Engineer: The target is the lysozyme inhibitor LprI N-terminal domain-containing protein from Hyphomicrobiales.

Target sequence: MMPRRAILTMVTAIALASASGAAWAGDYAPLNCHKASSPAEKTICSSYPLGQSEARMATLFSVATSLVAMGQRGDIQDAQRNWLASRDACGKDIGCLDAAYQRRIGALNNVIANIASHGPY

Starting minibinder sequence: SEVFEEFYEFMEEFAKAREEIARKKGLPKRWRKLIKKVLEFAENIKDLTKEEFKEFLKEMKKALKEAKKE

Computed backbone of the complex, before any changes:
């Protein structure tokens, strides 16, 4: 018995919509040292001061994204993704990595300060 | 590295709880207190030993649990 209900297999559309939530802290911050593969990531994971900078940055990123609306949150996430590429371009250069973190921390502090200046939190 | 794994787990729980609260009516008082503590943590993290970092994480987890009650 061969049903040619070959049918409507709408297998595609629904599954893709639920994958968009994967952009949380795991994808943008903090770094997962069990999966560190690039020279920059390995250097950060073996350096306690850089690990502290990562934790500080990840905390600010999480606060900033939790305080804003969806459109503004997307902008902060896009900036994070672009910054990750520039951080990884530092390779093993600890000075380059430190400067990248200081720059991103400064940018996130500015985002949070701007949010705070527009009224109640 | 192990200290960062605990931090990683906290940050995931923090983000998840914030999304649940975002469906409600704004930012509860205990949640605002938690955010201020988290920002103070971020300012001081560079001066913490690994042991102090772990103790601070325990305090943050307690504060998150309190904020979720609101």
């Amino acid at each position: 018995m061969m049903p040619r209900r070959a049918i409507l297999t709408m297998v595609t559309a629904i599954a893709l919509a639920s994958a968009s939530g994967a952009a949380w802290a795991g994808d943008y911050a903090p770094l997962n040292c069990h999966k560190a593969s690039s020279p920059a990531e390995k250097t950060i994971c073996s350096s306690y001061p850089l690990g502290q900078s990562e934790a500080r940055m990840a905390t600010l990123f999480s606060v900033a994204t939790s305080l804003v609306a969806m459109g503004q949150r997307g902008d902060i996430q896009d900036a994070q993704r672009n910054w990750l590429a520039s951080r990884d371009a530092c390779g093993k250069d600890i000075g380059c990595l430190d400067a990248a973190y200081q720059r991103r921390i400064g940018a996130l502090n500015n985002v949070i300060a701007n949010i705070a200046s527009h009224g109640p939190y | 590295s192990e200290v960062f794994e605990e931090f990683y787990e906290f940050m995931e729980e923090f983000a998840k709880a914030r999304e649940e609260i975002a469906r409600k009516k704004g930012l509860p008082k205990r949640w605002r207190k938690l955010i201020k503590k988290v920002l103070e943590f971020a300012e001081n993290i560079k001066d913490l030993t690994k042991e102090e970092f772990k103790e601070f994480l325990k305090e943050m987890k307690k504060a998150l649990k309190e904020a979720k009650k609101e």

Analyst: All structures and binding effects discussed here are computed predictions, not measurements.

Engineer: If the binder carries A42V, does its predicted binding get stronger?

Analyst: No, it stays about the same, so the starting design remains the baseline. On helix 2, valine keeps alanine's backbone hydrogen bond to target R56 and its contacts with T59 and L60. Added packing against R56 brings no clear benefit.

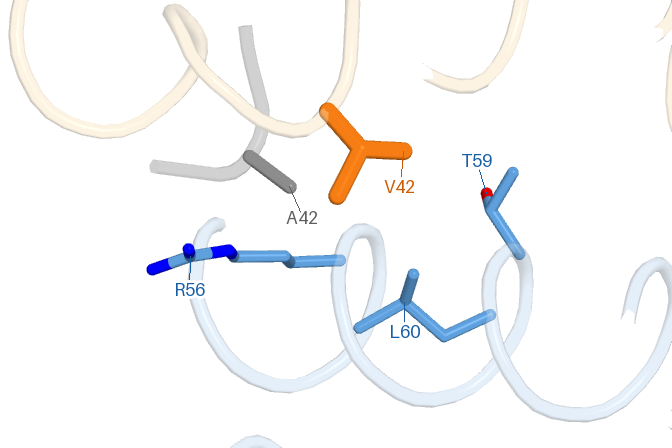
A42V beside target R56, T59 and L60, with the old side chain gray, the new one orange and target residues blue. In every panel, a dashed line is a polar contact in that particular model; some don't hold up in repeat predictions, and the text doesn't count them.

Engineer: Should R32N go into the affinity-maturation round?

Analyst: It is optional; predicted binding seems unaffected. The arginine on helix 2 only grazes target Y121, so probably little is lost when asparagine makes no lasting contact. The baseline keeps R32.

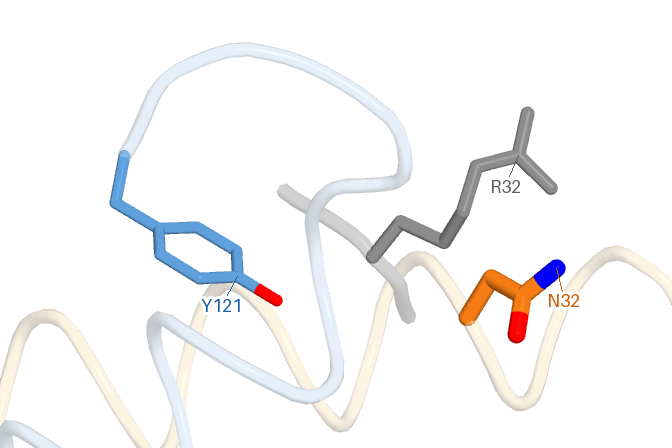
R32N near target Y121.

Engineer: In the model, does K46E tighten or loosen the complex?

Analyst: It tightens it, and this candidate becomes the baseline. Lysine on helix 2 puts a positive charge beside target R56, whereas glutamate rests against that arginine and forms a salt bridge. Relieving the repulsion probably helps. Binder E19 also gains a salt bridge to target R73.

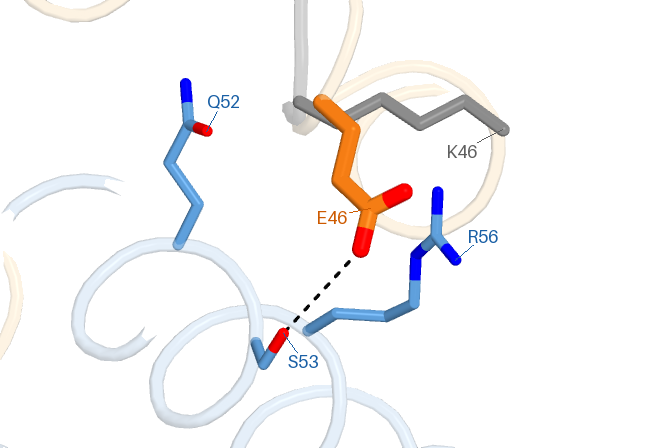
K46E with target Q52, S53 and R56.

Engineer: With L39I, is binding expected to get stronger?

Analyst: No, it is expected to weaken, so L39 stays. This helix 2 leucine reaches target V63 and I112. Isoleucine is similarly hydrophobic but branches nearer the backbone and loses I112, which suggests that shape matters here.

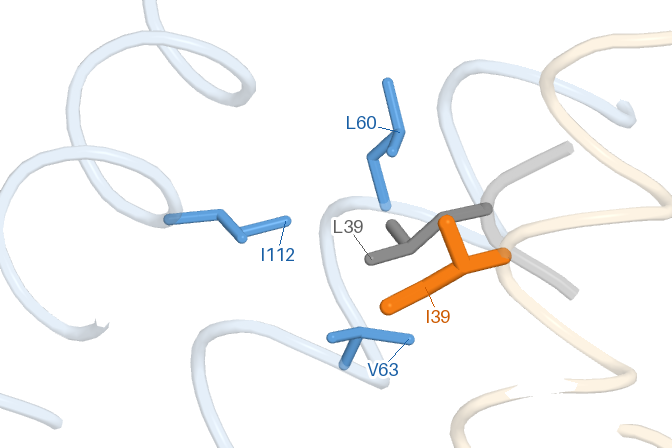
L39I with target L60, V63 and I112.

Engineer: Does M11L belong in the maturation round?

Analyst: Yes; it seems to boost predicted binding greatly, and it joins the baseline. Methionine on helix 1 lies against target S62, while leucine settles onto A58 and T59, perhaps seating the helix better. Binder L27 and I35 pick up target Y121 and L67, respectively. The gain comes even though binder I45 loses its packing on target Q52 and binder E46 loses its salt bridge.

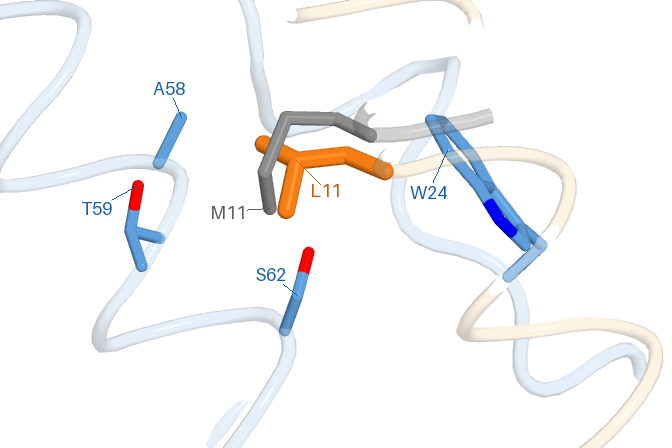
M11L among target W24, A58, T59 and S62.

Engineer: Does R18G make the modelled complex tighter or looser?

Analyst: Looser, so R18 stays. Arginine lies against target S66 and hydrogen-bonds to its backbone, while glycine hardly reaches it. Glycine's flexibility may also unsettle helix 1.

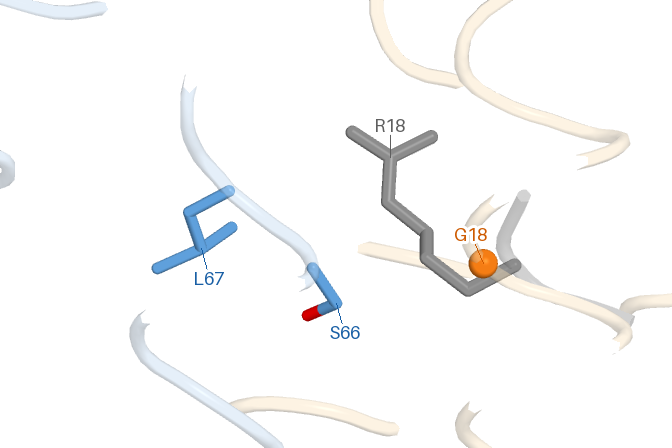
R18G beside target S66 and L67.

Engineer: If the binder carries E12I, does predicted binding strengthen?

Analyst: No, it weakens instead, and the edit is dropped. Glutamate on helix 1 has no stable target contact, and isoleucine merely brushes target P30. New contacts elsewhere, including binder Y8 with target E54, do not explain the decline.

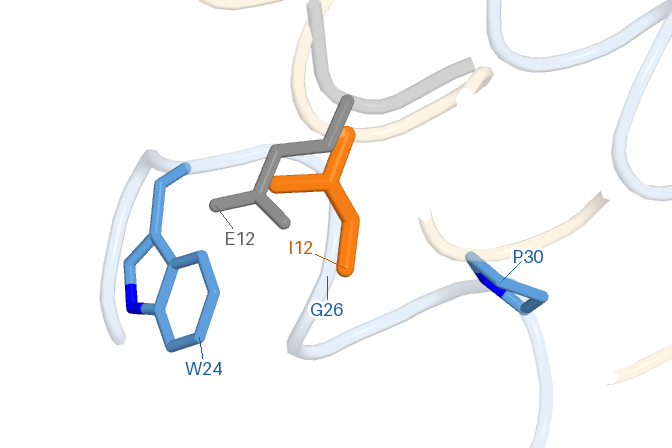
E12I near target W24, G26 and P30.

Engineer: Should F41H be carried into maturation?

Analyst: No; it seems to undermine predicted binding severely. Phenylalanine on helix 2 only skims target T59, and histidine has no lasting target contact. Binder I35 loses target L67, although the E46 salt bridge returns. Such a large effect suggests that F41 supports the binder's own hydrophobic core.

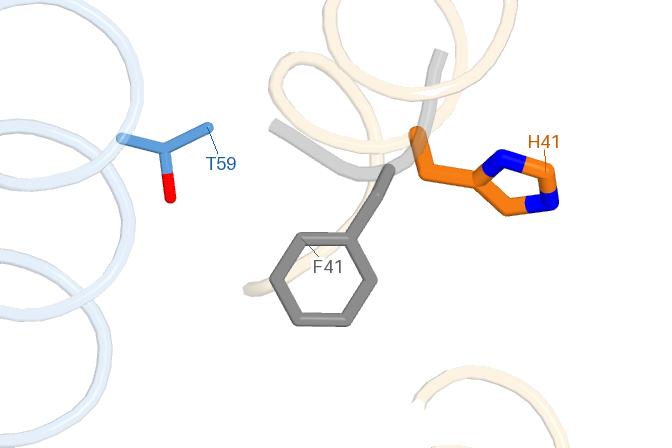
F41H near target T59.

Engineer: In the model, does E12L tighten or loosen the complex?

Analyst: It loosens it, so E12 stays. Leucine just grazes target A29, where glutamate had no steady partner, and binder E46 regains its bridge to target R56. Like isoleucine, leucine may leave a hydrophobic side chain exposed with little to bury it.

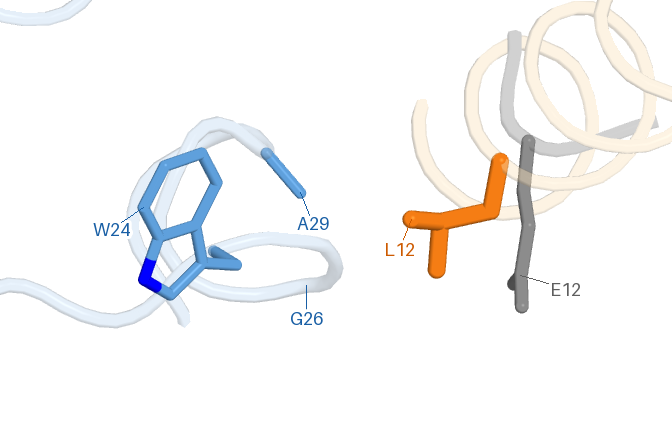
E12L near target W24, G26 and A29.

Engineer: Is L27M predicted to strengthen binding?

Analyst: No, it is predicted to weaken it, and L27 is kept. This loop leucine rests on target Y121, whereas methionine makes only a glancing contact with L67. That loss appears to outweigh new bonds from binder E43 and E46 to target R56.

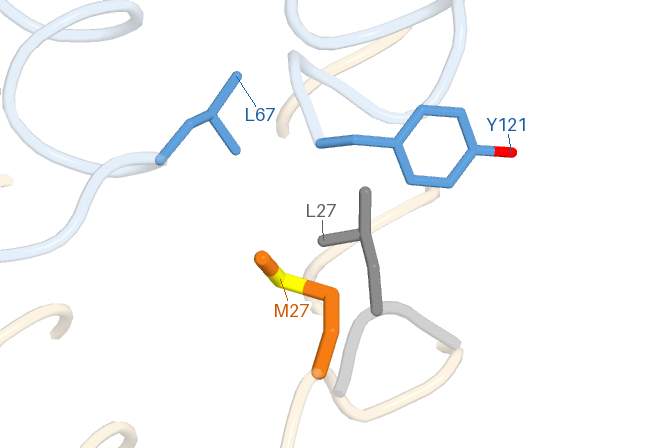
L27M with target L67 and Y121.

Engineer: Should E46Q go into the maturation round?

Analyst: It is optional; predicted binding seems unchanged, and the baseline keeps E46. In this baseline, glutamate only brushes target Q52, S53, R56 and Q102. Glutamine packs against Q52 and hydrogen-bonds to S53. Since a neutral residue does as well, removing lysine's positive charge may matter more than making a salt bridge.

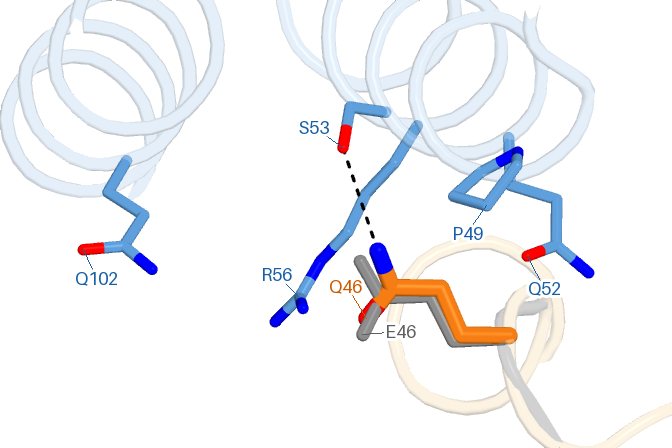
E46Q among target Q52, S53, R56 and Q102.

Engineer: Does E12D tighten or loosen the computed complex?

Analyst: Neither; it is essentially unchanged, and so is the baseline. Neither acid holds a target contact. Set beside the isoleucine and leucine candidates, this suggests that the position prefers a water-friendly side chain.

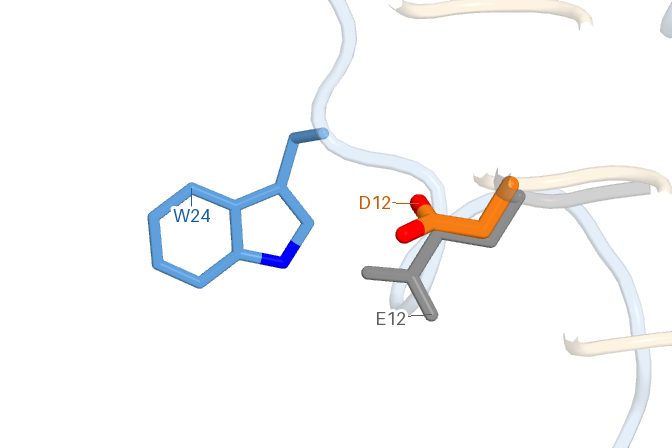
E12D near target W24.

Engineer: With E5M, does predicted binding get stronger?

Analyst: No, it weakens, so E5 stays. Glutamate on helix 1 hydrogen-bonds to target H34. Methionine lies against N32 and H34 but loses that bond, which packing apparently cannot replace. Binder I35 also slips off target L67.

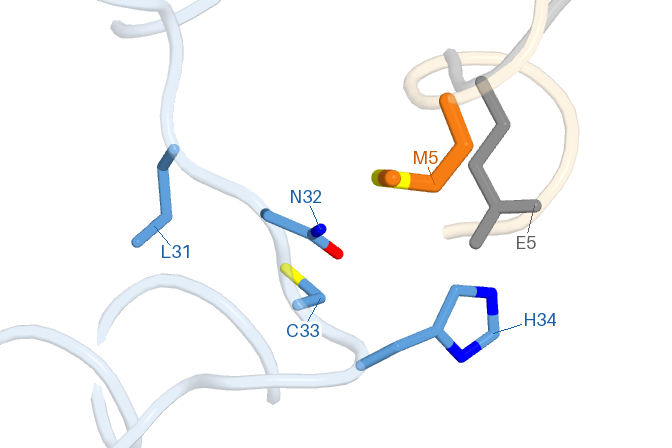
E5M beside target L31, N32, C33 and H34.

Engineer: Is F14K an edit to take into maturation?

Analyst: No; it seems to undermine predicted binding badly. The ring on helix 1 covers target S62, V63 and S66. Lysine offers only a hydrogen bond to S62, and binder I35 loses target L67. A flexible, charged chain is probably a poor substitute for that broad nonpolar surface.

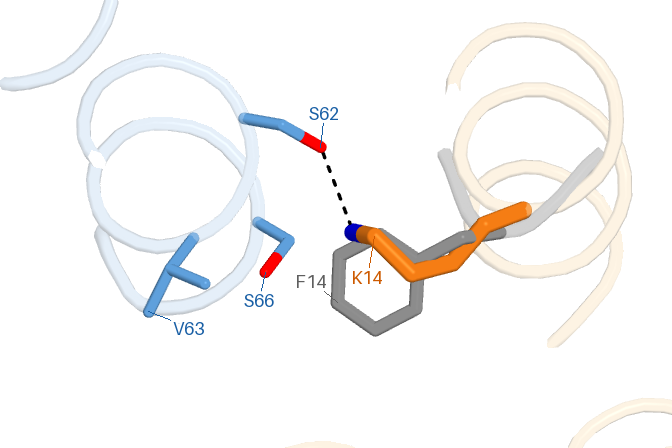
F14K with target S62, V63 and S66.

Engineer: In the model, does L39K tighten or loosen the complex?

Analyst: It loosens it sharply, so L39 stays. Lysine still reaches target V63 and I112, but burying a charge against these hydrophobic residues is probably costly. Binder L27 also loses target Y121. Together with L39I, this suggests that the site needs both reach and nonpolar chemistry.

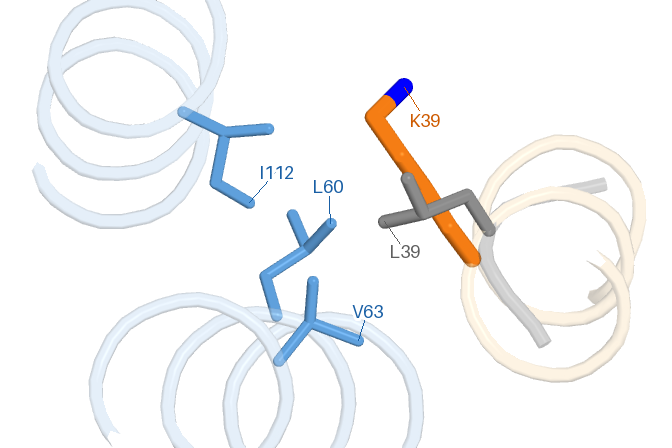
L39K with target L60, V63 and I112.

Engineer: If the binder carries V38M, is binding expected to get stronger?

Analyst: Yes, it is predicted to strengthen, and this candidate becomes the baseline. Valine on helix 2 contacts target V63, while the longer methionine spans T59 and V63, plausibly filling spare room. Binder E46 regains its salt bridge to target R56, and binder F7 loses contact with target T59.

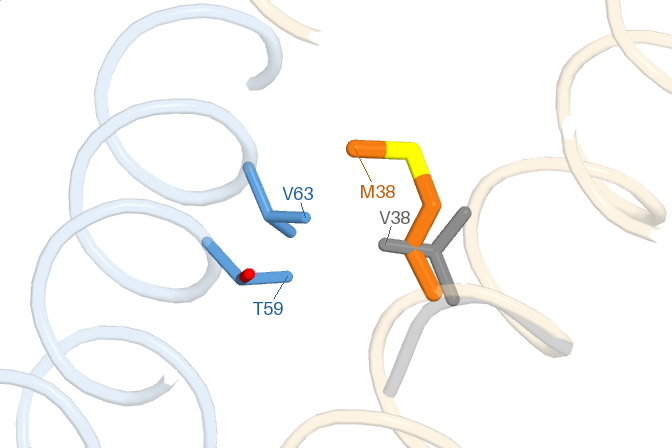
V38M beside target T59 and V63.

Engineer: Should F4V go into the maturation round?

Analyst: No; it seems to undermine predicted binding. Phenylalanine on helix 1 nestles against target Y48, G51, Q52 and A55. With valine the binder shifts, and this position meets target A13 and I14 instead. Binder Y8 and K50 lose target A55 and Y48, respectively. The large ring probably anchors the binder's orientation.

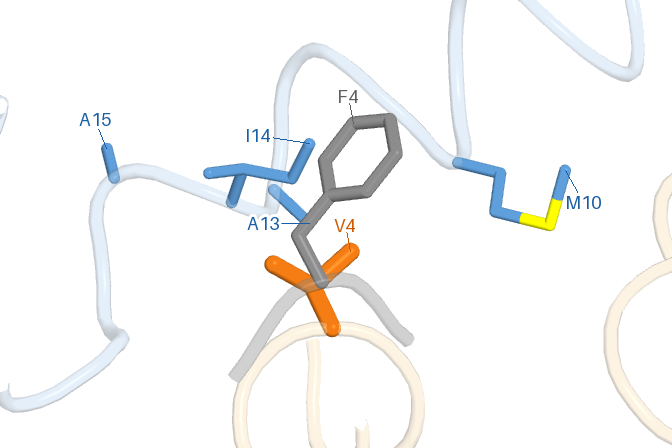
F4V near target M10, A13, I14 and A15, with the old binder overlaid on the new pose.

Engineer: Does F7H tighten or loosen the modelled complex?

Analyst: It tightens it, and the edit joins the baseline. Histidine on helix 1 keeps phenylalanine's contact with target A55 and adds a hydrogen bond to T59, so a polar ring may suit this spot better. Binder Y8 gains target L31 and N32, and binder A15 gains target W24, while binder F4 and Y8 leave A55. That rearrangement may contribute too.

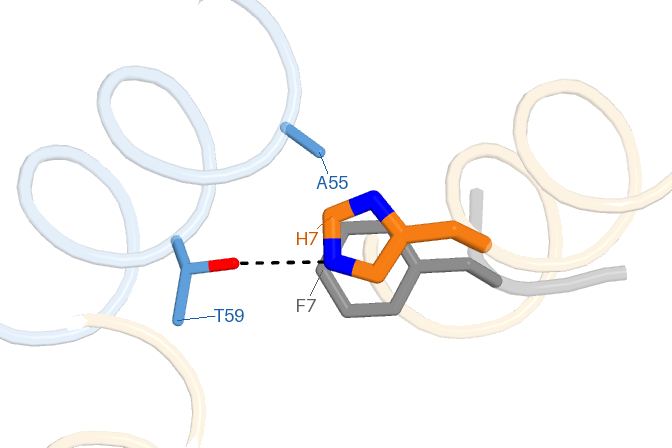
F7H beside target A55 and T59.

Engineer: With A42R, does predicted binding get stronger?

Analyst: No, it weakens, so A42 stays. Arginine keeps target L60 and reaches N109, but gives up T59 and the backbone hydrogen bond to R56. Binder F41 gains contacts with target A55 and R56, while binder I45 and E46 lose their packing there. Since valine is tolerated, arginine's length or its charge near R56 may be the problem.

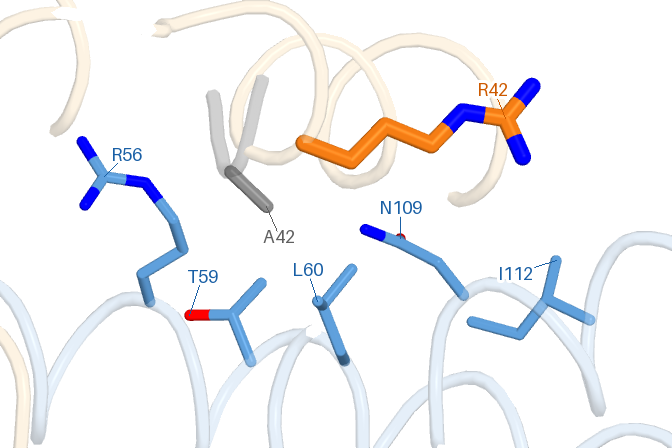
A42R among target R56, T59, L60, N109 and I112.

Engineer: Which design is best overall?

Analyst: The one carrying K46E+M11L+V38M+F7H. It is predicted to bind far better than the start, and its interface is modelled with confidence.

Final sequence: SEVFEEHYEFLEEFAKAREEIARKKGLPKRWRKLIKKMLEFAENIEDLTKEEFKEFLKEMKKALKEAKKE

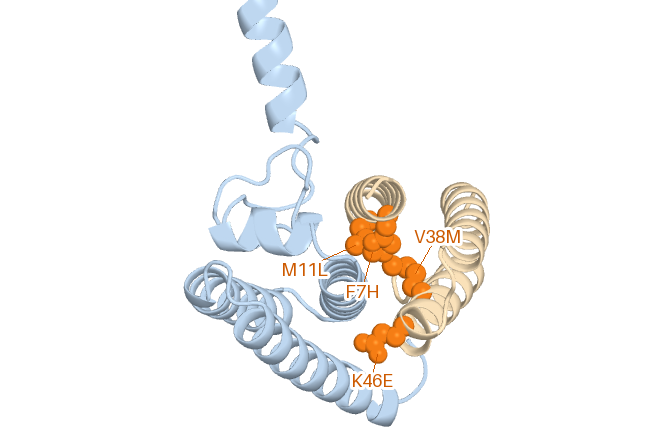
The final complex, with the target pale blue, the binder pale orange and the side chains changed by K46E+M11L+V38M+F7H as orange spheres.

Engineer: What does this target want from a binder?

Analyst: The predictions favor well-fitted nonpolar side chains along the target's helical face. On binder helix 1, that means aromatic F4 against target Y48, G51 and Q52, leucine at 11 against A58 and T59, and aromatic F14 over S62 and S66. On helix 2, it means methionine at 38 across target T59 and V63, leucine at 39 reaching I112, and a compact residue at 42. Binder L27 and F41 are worth keeping too, though neither is a main contact in the final complex.

Around that packing, the predictions favor specific polar partners: binder E5 with target H34, binder H7 with target T59, and binder R18 with the backbone of target S66. Binder position 46, beside target R56, suits glutamate or glutamine, and position 12 suits either acid.

They disfavor positive charge near target R56, lysine at binder 14 or 39, isoleucine or leucine at 12, and shrinking F4 or R18. Even the modest change of shape from leucine to isoleucine at 39 is predicted to cost binding.